The target is the bacterial toxin RelE.

Target sequence: MHIIKPRTIREYERQHPDARASLEDWLIKVKAAKWDDISDVRQTFNRADPVVLQDGETVTVFNISGNKYRLITTVRYRKKKVFILMLLTHAEYSKETWKDQLCKPR

Starting binder sequence: SKAEERLVELLLRELRDLGMEIMDMDEDESERSIRRKLRRAKRLRRLVRRGLRRAEPEYRDRWKEALADAEDLIEYLEKEVEKAKEREANQ

Predicted complex (target, then binder):
Amino acid sequence: MHIIKPRTIREYERQHPDARASLEDWLIKVKAAKWDDISDVRQTFNRADPVVLQDGETVTVFNISGNKYRLITTVRYRKKKVFILMLLTHAEYSKETWKDQLCKPR
Amino acid sequence: SKAEERLVELLLRELRDLGMEIMDMDEDESERSIRRKLRRAKRLRRLVRRGLRRAEPEYRDRWKEALADAEDLIEYLEKEVEKAKEREANQ
Repeated sequence: MHIIKPRTIREYERQHPDARASLEDWLIKVKAAKWDDISDVRQTFNRADPVVLQDGETVTVFNISGNKYRLITTVRYRKKKVFILMLLTHAEYSKETWKDQLCKPR
Repeated sequence: SKAEERLVELLLRELRDLGMEIMDMDEDESERSIRRKLRRAKRLRRLVRRGLRRAEPEYRDRWKEALADAEDLIEYLEKEVEKAKEREANQ
């Protein structure tokens, strides 16, 4: 898959040194992968979670450093592209305010 | 300050929205359309660079994230401009 925002991952590693090894592993596996659907994603990352936002957009959520962080992405399977949206702590993810940050206002 | 927080969060949202538009571009997206997105990414980078120069310590990481986002989108769009130029030259 082609990852559009690799500098953003490096910035997350700088901000969260305890996520560095897991983010580097994520990058290596995603760059080597050819995903056609969520089933293929789950073969690479079994805890990957597709979440449908209120505007109908689907994001794909990955666990980073166990359950400490959530990497919010969008995947375009046909185009083989992955776009990085945000890195959240578990607490930030559980509040679900990130959904409002990604959805367009009604 | 709250005003700084609101500004950096707005710019992060604008960069995410632009990224989603880029992800949805057609394979035959026109050079003109791609250049419009590139100009938007460059405007956002300029605003982010201005904000980073004045950033309060507690928001500096968010400004750095916004800068990384803008640089990634600009680089991607510059490559897409070159591809579109090649497609249109072969018409």

All structures and binding changes described here are predictions from a computational model, not measurements.

The first mutant, Glu9Tyr + Asp72Gln, is disfavored by the calculation. In the binder's third helix, Asp72 forms a salt bridge with the target's Arg7 and accepts hydrogen bonds from the backbone of Arg7 and Thr8. Neutral glutamine gives up the bridge and the Thr8 backbone bond, a likelier cause than Tyr9, which replaces a first-helix residue that only grazes the target. The starting design remains the baseline.

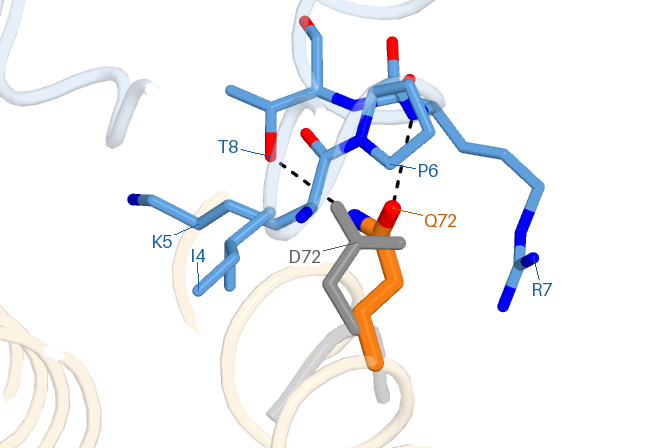
Asp72Gln beside target Lys5, Arg7 and Thr8, with the old side chain gray, the new one orange and target residues blue. In every panel, a dashed line is a polar contact in that particular model; the text follows the consensus of the predictions, so the two can differ.

Met20Trp + Lys64Glu + Asp72Leu is strongly disfavored. Binder Met20 rests against target Glu57, Thr74 and Phe83, where a rigid indole may not fit. Glu64 puts an acid near target Glu11, and leucine cannot accept the hydrogen bonds that Asp72 does. No reliable complex is predicted, so these explanations remain conjecture.

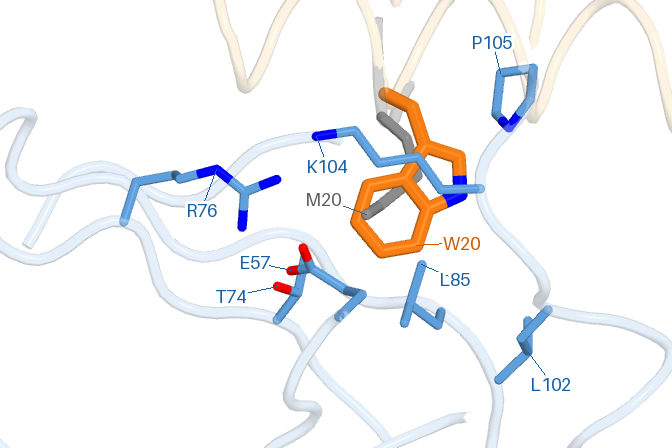
Met20Trp with target Glu57, Thr74 and Leu85.

The calculation favors Met20Arg + Glu65Met, which becomes the baseline. Arg20 leaves the methionine's site and reaches toward the target's C-terminal end, hydrogen bonding to the Leu102 backbone and lying against Lys104. In the third helix, Met65 gives up a hydrogen bond to target Tyr12 but packs on both Tyr12 and Glu11. Either the new polar anchor or the removal of an acid near Glu11 could account for the gain.

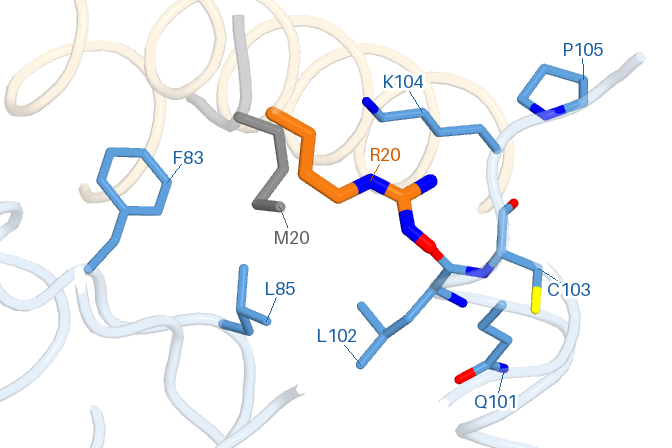
Met20Arg with target Leu85, Leu102 and Lys104.

Lys64Asn + Tyr76Trp makes no appreciable difference, and the baseline stands. Asn64 removes a positive charge near target Arg14 but makes little contact itself. Trp76 spreads over target His2, Ile4 and Lys81 while losing the tyrosine's hydrogen bond to Lys81, so broader packing may simply offset a lost polar contact.

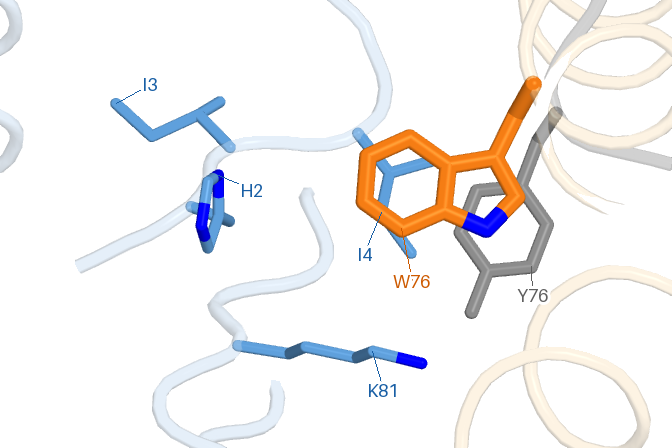
Tyr76Trp with target His2, Ile4 and Lys81.

Asp17Ala + Gly19Ser + Met23Ala, all in the first helix, is favored by the calculation and carried forward as the baseline. Ala17 packs on target Lys104, where the aspartate had no steady partner, and Ser19 adds a hydrogen bond to target Lys5. Ala23 loses the methionine's contact with Thr74 but still touches Arg76 and Phe83, and its backbone now hydrogen bonds to Arg76 and Lys79. Binder Arg13 and Glu14 also gain contacts with the target's C-terminal end. Smaller side chains may let the helix settle closer, although no single swap can be credited.

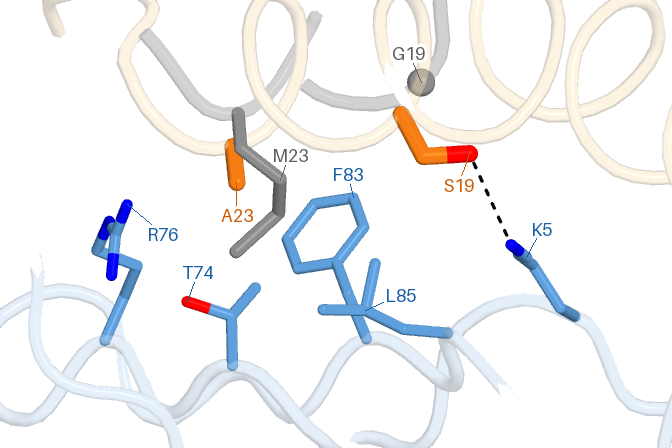
Met23Ala and Gly19Ser with target Lys5, Arg76 and Phe83.

Ser19Tyr + Asp24Tyr + Glu27Asp is heavily disfavored. Tyr19 trades the serine's hydrogen bond to Lys5 for broad packing on the target's strands and a bond to the Ile84 backbone. Tyr24 hydrogen bonds to target Glu57 but forfeits the aspartate's salt bridge with Arg76, while Asp27, in the following loop, pairs with target Arg78 and Lys79. Despite these additions, binder Arg20 loses the salt bridge it makes with Glu57 in the baseline, and binder Ile22 leaves Phe83. The bulky rings may be displacing a helix that already fits.

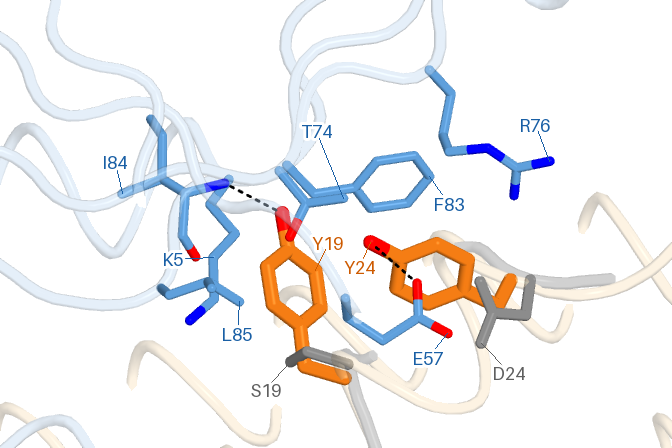
Ser19Tyr and Asp24Tyr with target Lys5, Glu57, Arg76 and Ile84.

The calculation disfavors Ala23Asn + Asp26Thr. Asn23 gains a hydrogen bond to target Thr74, but the backbone bond to Lys79 disappears. Loop position 26 only brushes Lys79 with either side chain, which points tentatively to the larger residue at 23 as the cause.

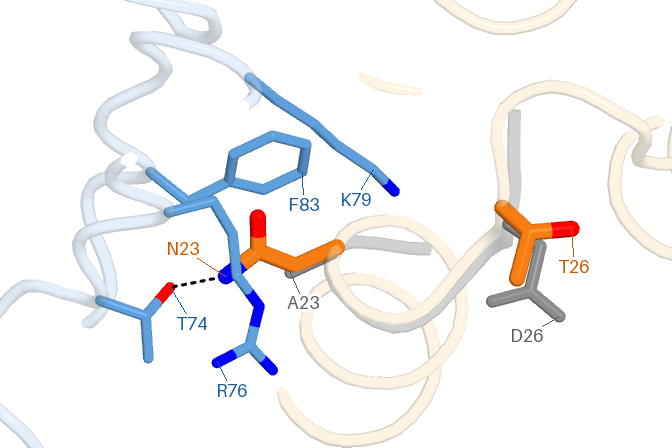
Ala23Asn and Asp26Thr with target Thr74, Arg76, Lys79 and Phe83.

Asp24Glu + Met65Ile + Ala68Asp is disfavored by the calculation. The longer Glu24 pairs with target Lys104 instead of Arg76, and binder Arg20 loses its bridge to Glu57. Ile65 keeps the methionine's packing and adds target Gln15. Asp68 places a carboxylate beside target Glu11, on which alanine had simply packed, so repulsion plausibly contributes.

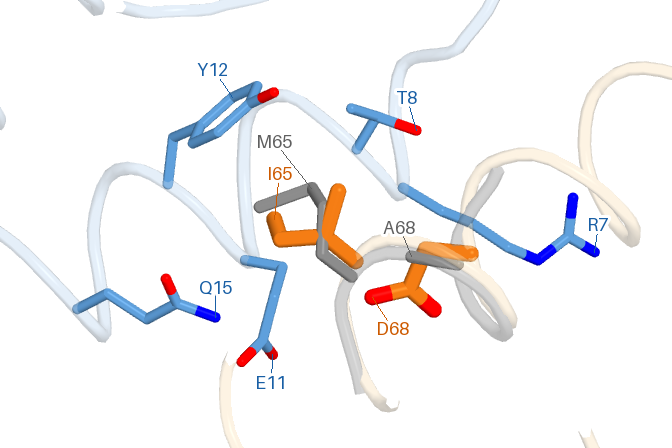
Met65Ile and Ala68Asp with target Arg7, Glu11, Tyr12 and Gln15.

For Asp61Ser + Ala68Glu + Leu73Lys, the outcome is sharply unfavorable. Ser61 keeps its contacts with target Gln15 but cannot form the aspartate's salt bridge with Arg14. Glu68 again sets an acid beside target Glu11, and Lys73 replaces packing on target Lys5 with a like charge. Binder Asp72 also loses its bridge to Arg7. The third helix appears poorly matched to the charges it faces.

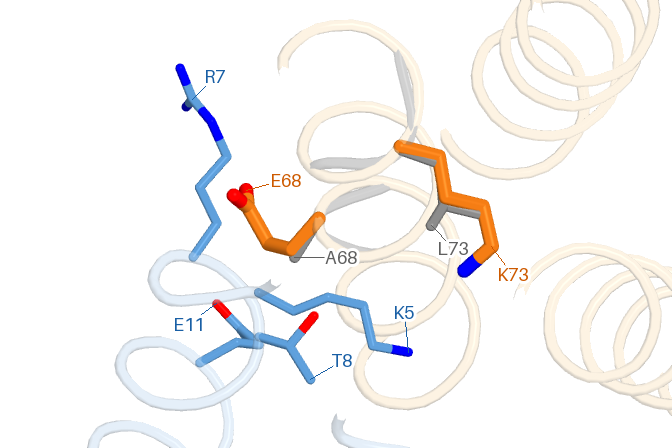
Ala68Glu and Leu73Lys with target Lys5, Arg7 and Glu11.

Ala23Lys + Asp24Glu + Asp61Glu is strongly disfavored by the calculation. Lys23 reaches target Glu57 and Thr74, but it sits close to the positive Arg76, and the backbone hydrogen bonds seen with alanine are gone. Glu24 has no steady partner, whereas Glu61 preserves the aspartate's contacts. Binder Arg13 also loses its bonds to the backbone of target Asp100 and Cys103, suggesting that crowding at 23 disturbs the first helix well beyond that site.

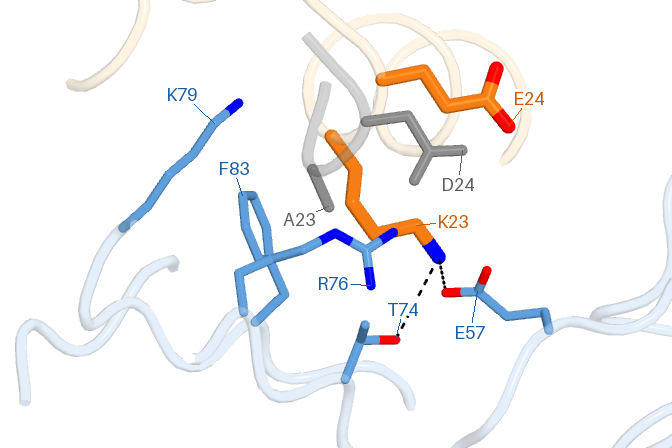
Ala23Lys and Asp24Glu with target Glu57, Thr74, Arg76 and Lys79.

The calculation is indifferent to Arg13Ile + Glu14Asp, and neither swap is kept. Ile13 cannot make the arginine's backbone hydrogen bonds, but it packs on target Gln101, Lys104 and Pro105. The shorter Asp14 loses touch with Pro105. Nonpolar contact seems able to substitute for hydrogen bonding along this end of the target.

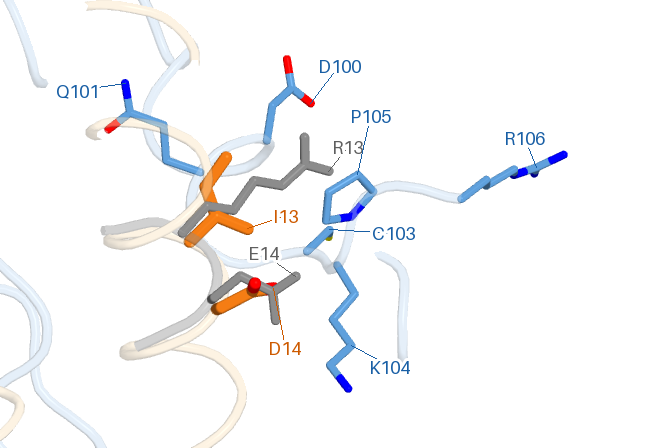
Arg13Ile and Glu14Asp with target Gln101, Lys104 and Pro105.

Arg20Leu + Asp61Pro + Met65Glu comes out level with the baseline, which is retained. Leu20 exchanges salt bridges with target Asp55 and Glu57 for packing on Glu57 and Thr74, while still touching Leu85. Pro61 loses both the attraction to target Arg14 and the repulsion from Glu11, which may cancel, and Glu65 packs only on Tyr12. Both swaps at the positions altered in the first favored mutant thus occur here without net cost, so neither Arg20 nor Met65 looks indispensable.

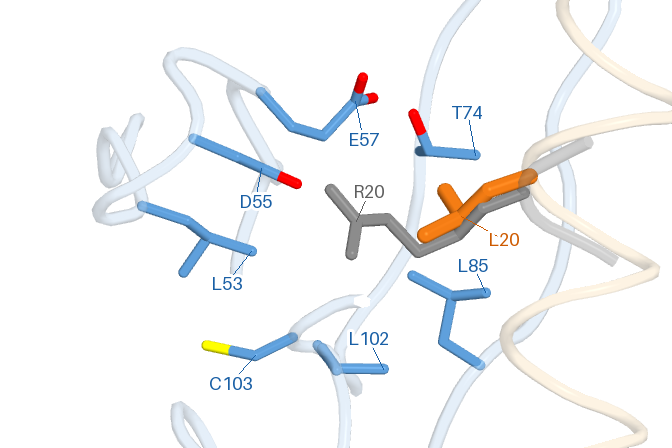
Arg20Leu with target Asp55, Glu57, Thr74 and Leu85.

Glu21Ser + Ile22Val is neither favored nor disfavored. Binder Glu21 makes only glancing contact with target Lys104, so serine has little to lose, and valine packs on target Phe83 as isoleucine does. The baseline is unchanged.

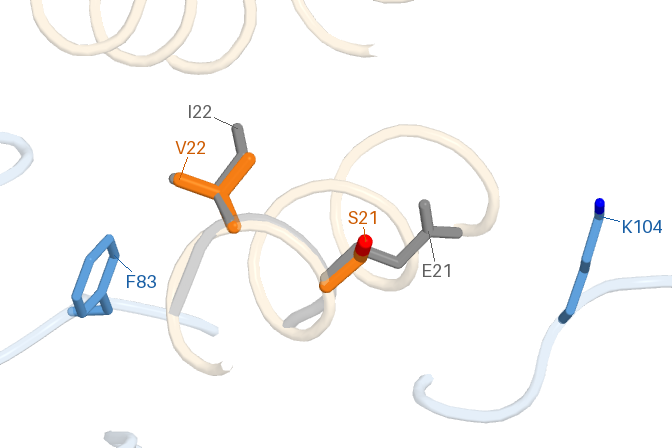
Ile22Val and Glu21Ser with target Phe83 and Lys104.

The calculation strongly disfavors Met25Trp + Asp72Tyr + Tyr76Trp, which yields no trustworthy bound structure. Binder Met25 lies in the loop and bonds to target Lys79 through its backbone, while Asp72 and Tyr76 hold the target's N-terminal segment. Trp76 was tolerated in an earlier mutant, so suspicion falls more on the bulk at 25 or the missing carboxylate at 72.

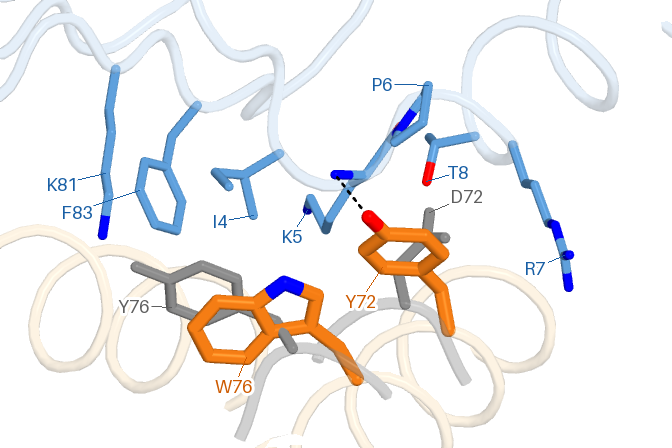
Asp72Tyr and Tyr76Trp with target Ile4, Arg7, Thr8 and Lys81.

Arg20Leu + Asp24Glu + Glu80Asp is a neutral change and is not adopted. Leu20 packs on target Thr74, Leu85 and Leu102, again apparently compensating for the arginine's salt bridges. Glu24 loses the bridge to target Arg76, and Asp80, in the third helix, loses one to target Lys81. Neither ion pair appears essential in this setting.

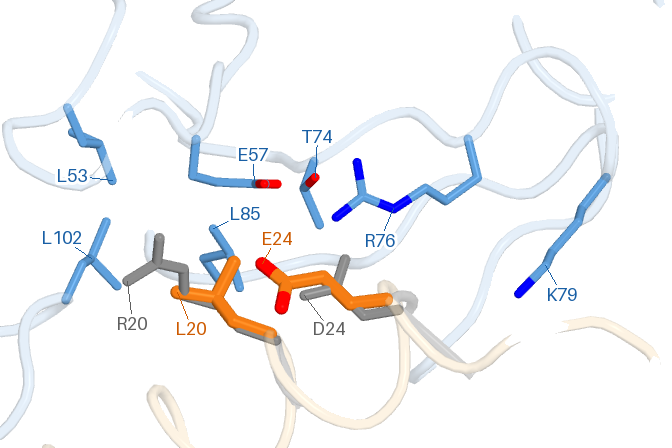
Arg20Leu and Asp24Glu with target Thr74, Arg76, Leu85 and Leu102.

Asp61Glu + Asp72Ser is disfavored by a wide margin. Ser72 keeps a hydrogen bond to the backbone of target Arg7 but loses the salt bridge and the bonds to Thr8. Glu61 adds a hydrogen bond to target Gln15 and drops the bridge to Arg14. Because that bridge was lost without net penalty in a mutant carrying Pro61, position 72 is the likelier cause.

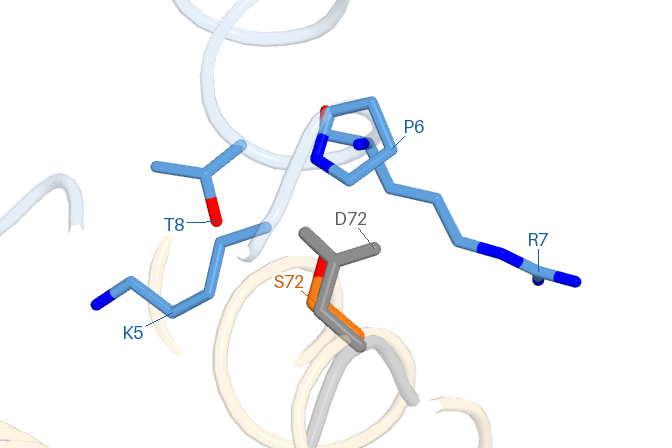
Asp72Ser with target Lys5, Arg7 and Thr8.

Ala23Glu + Lys64Glu + Asp72Glu is also strongly disfavored by the calculation. Glu23 hydrogen bonds to target Thr74 but loses contact with Arg76, and binder Arg13 again loses its backbone partners. Glu64 exchanges one repulsion, with target Arg14, for another, with Glu11. Glu72 retains the negative charge yet loses the Arg7 salt bridge and the Thr8 bonds, suggesting that side-chain length matters here as well as charge.

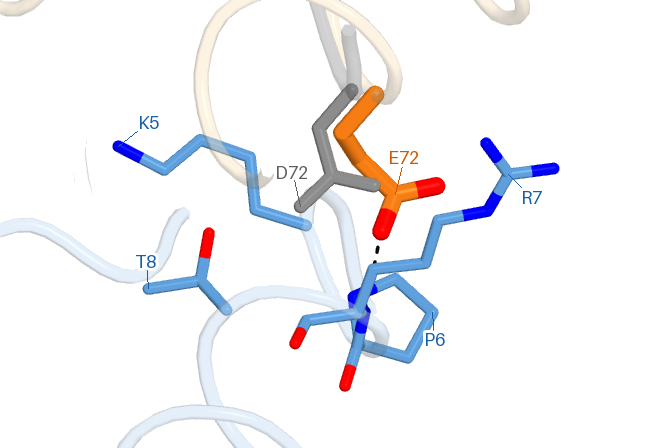
Asp72Glu with target Lys5, Pro6, Arg7 and Thr8.

With Asp61Pro + Met65Ile + Asp69Phe, the calculation shows no preference, and the baseline holds. Pro61 keeps only the backbone bond to target Gln15, while Ile65 extends its packing to that residue. Phe69 gives up a salt bridge with target Lys5 but still packs on it and reaches Leu85, an apparently even trade.

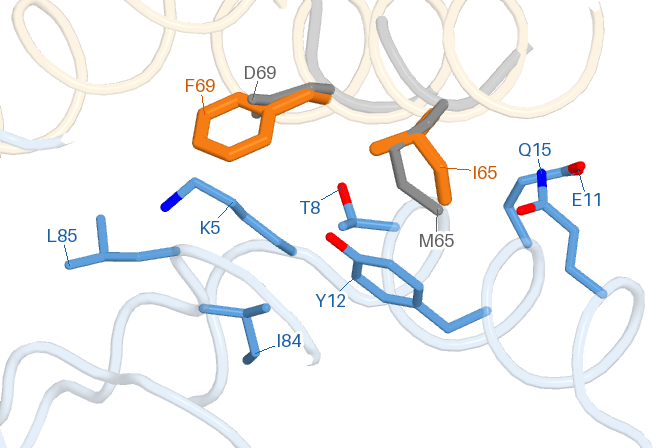
Met65Ile and Asp69Phe with target Lys5, Tyr12, Gln15 and Leu85.

The best design overall carries Asp17Ala + Gly19Ser + Met20Arg + Met23Ala + Glu65Met. It is strongly favored over the starting binder, and its interface is predicted with confidence.

Final binder sequence: SKAEERLVELLLRELRALSREIADMDEDESERSIRRKLRRAKRLRRLVRRGLRRAEPEYRDRWKMALADAEDLIEYLEKEVEKAKEREANQ

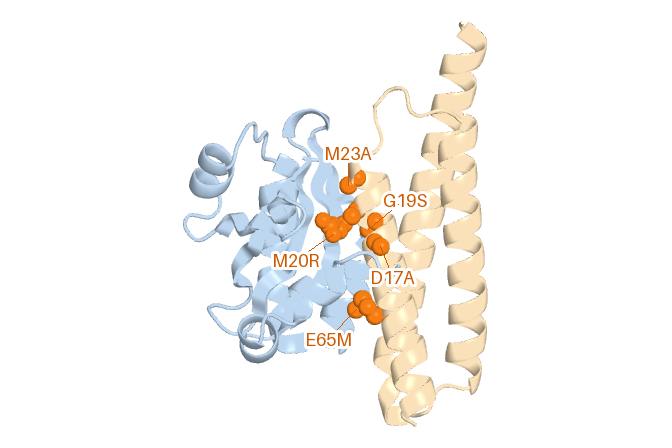
The final complex, with the target pale blue, the binder pale orange and side chains that differ from the start as orange spheres.

Against RelE, the predictions favor a binder whose first helix lies close to the target's strands and C-terminal end while its third helix holds the N-terminal region. Although swaps were never tested singly, the most consistent preferences are for aspartate at binder position 72, facing target Arg7 and Thr8, and alanine at 23, beside target Arg76 and Phe83. Every mutant that replaces Asp72 or Ala23 is disfavored. Small residues also suit binder positions 17 and 19, opposite target Lys104 and Lys5. Position 20 accepts arginine for salt bridges or leucine for packing, 13 accepts arginine or isoleucine, and 76 accepts tyrosine or tryptophan. Methionine or isoleucine at 65 covers target Glu11 and Tyr12, and positions 61 and 69 tolerate some loss of charge.

The predictions argue against large aromatic residues at binder positions 19, 20 and 24, acids at 64 or 68 near target Glu11, and lysine at 73 beside target Lys5. Added contacts appear to offer little when they disturb the fit of either helix.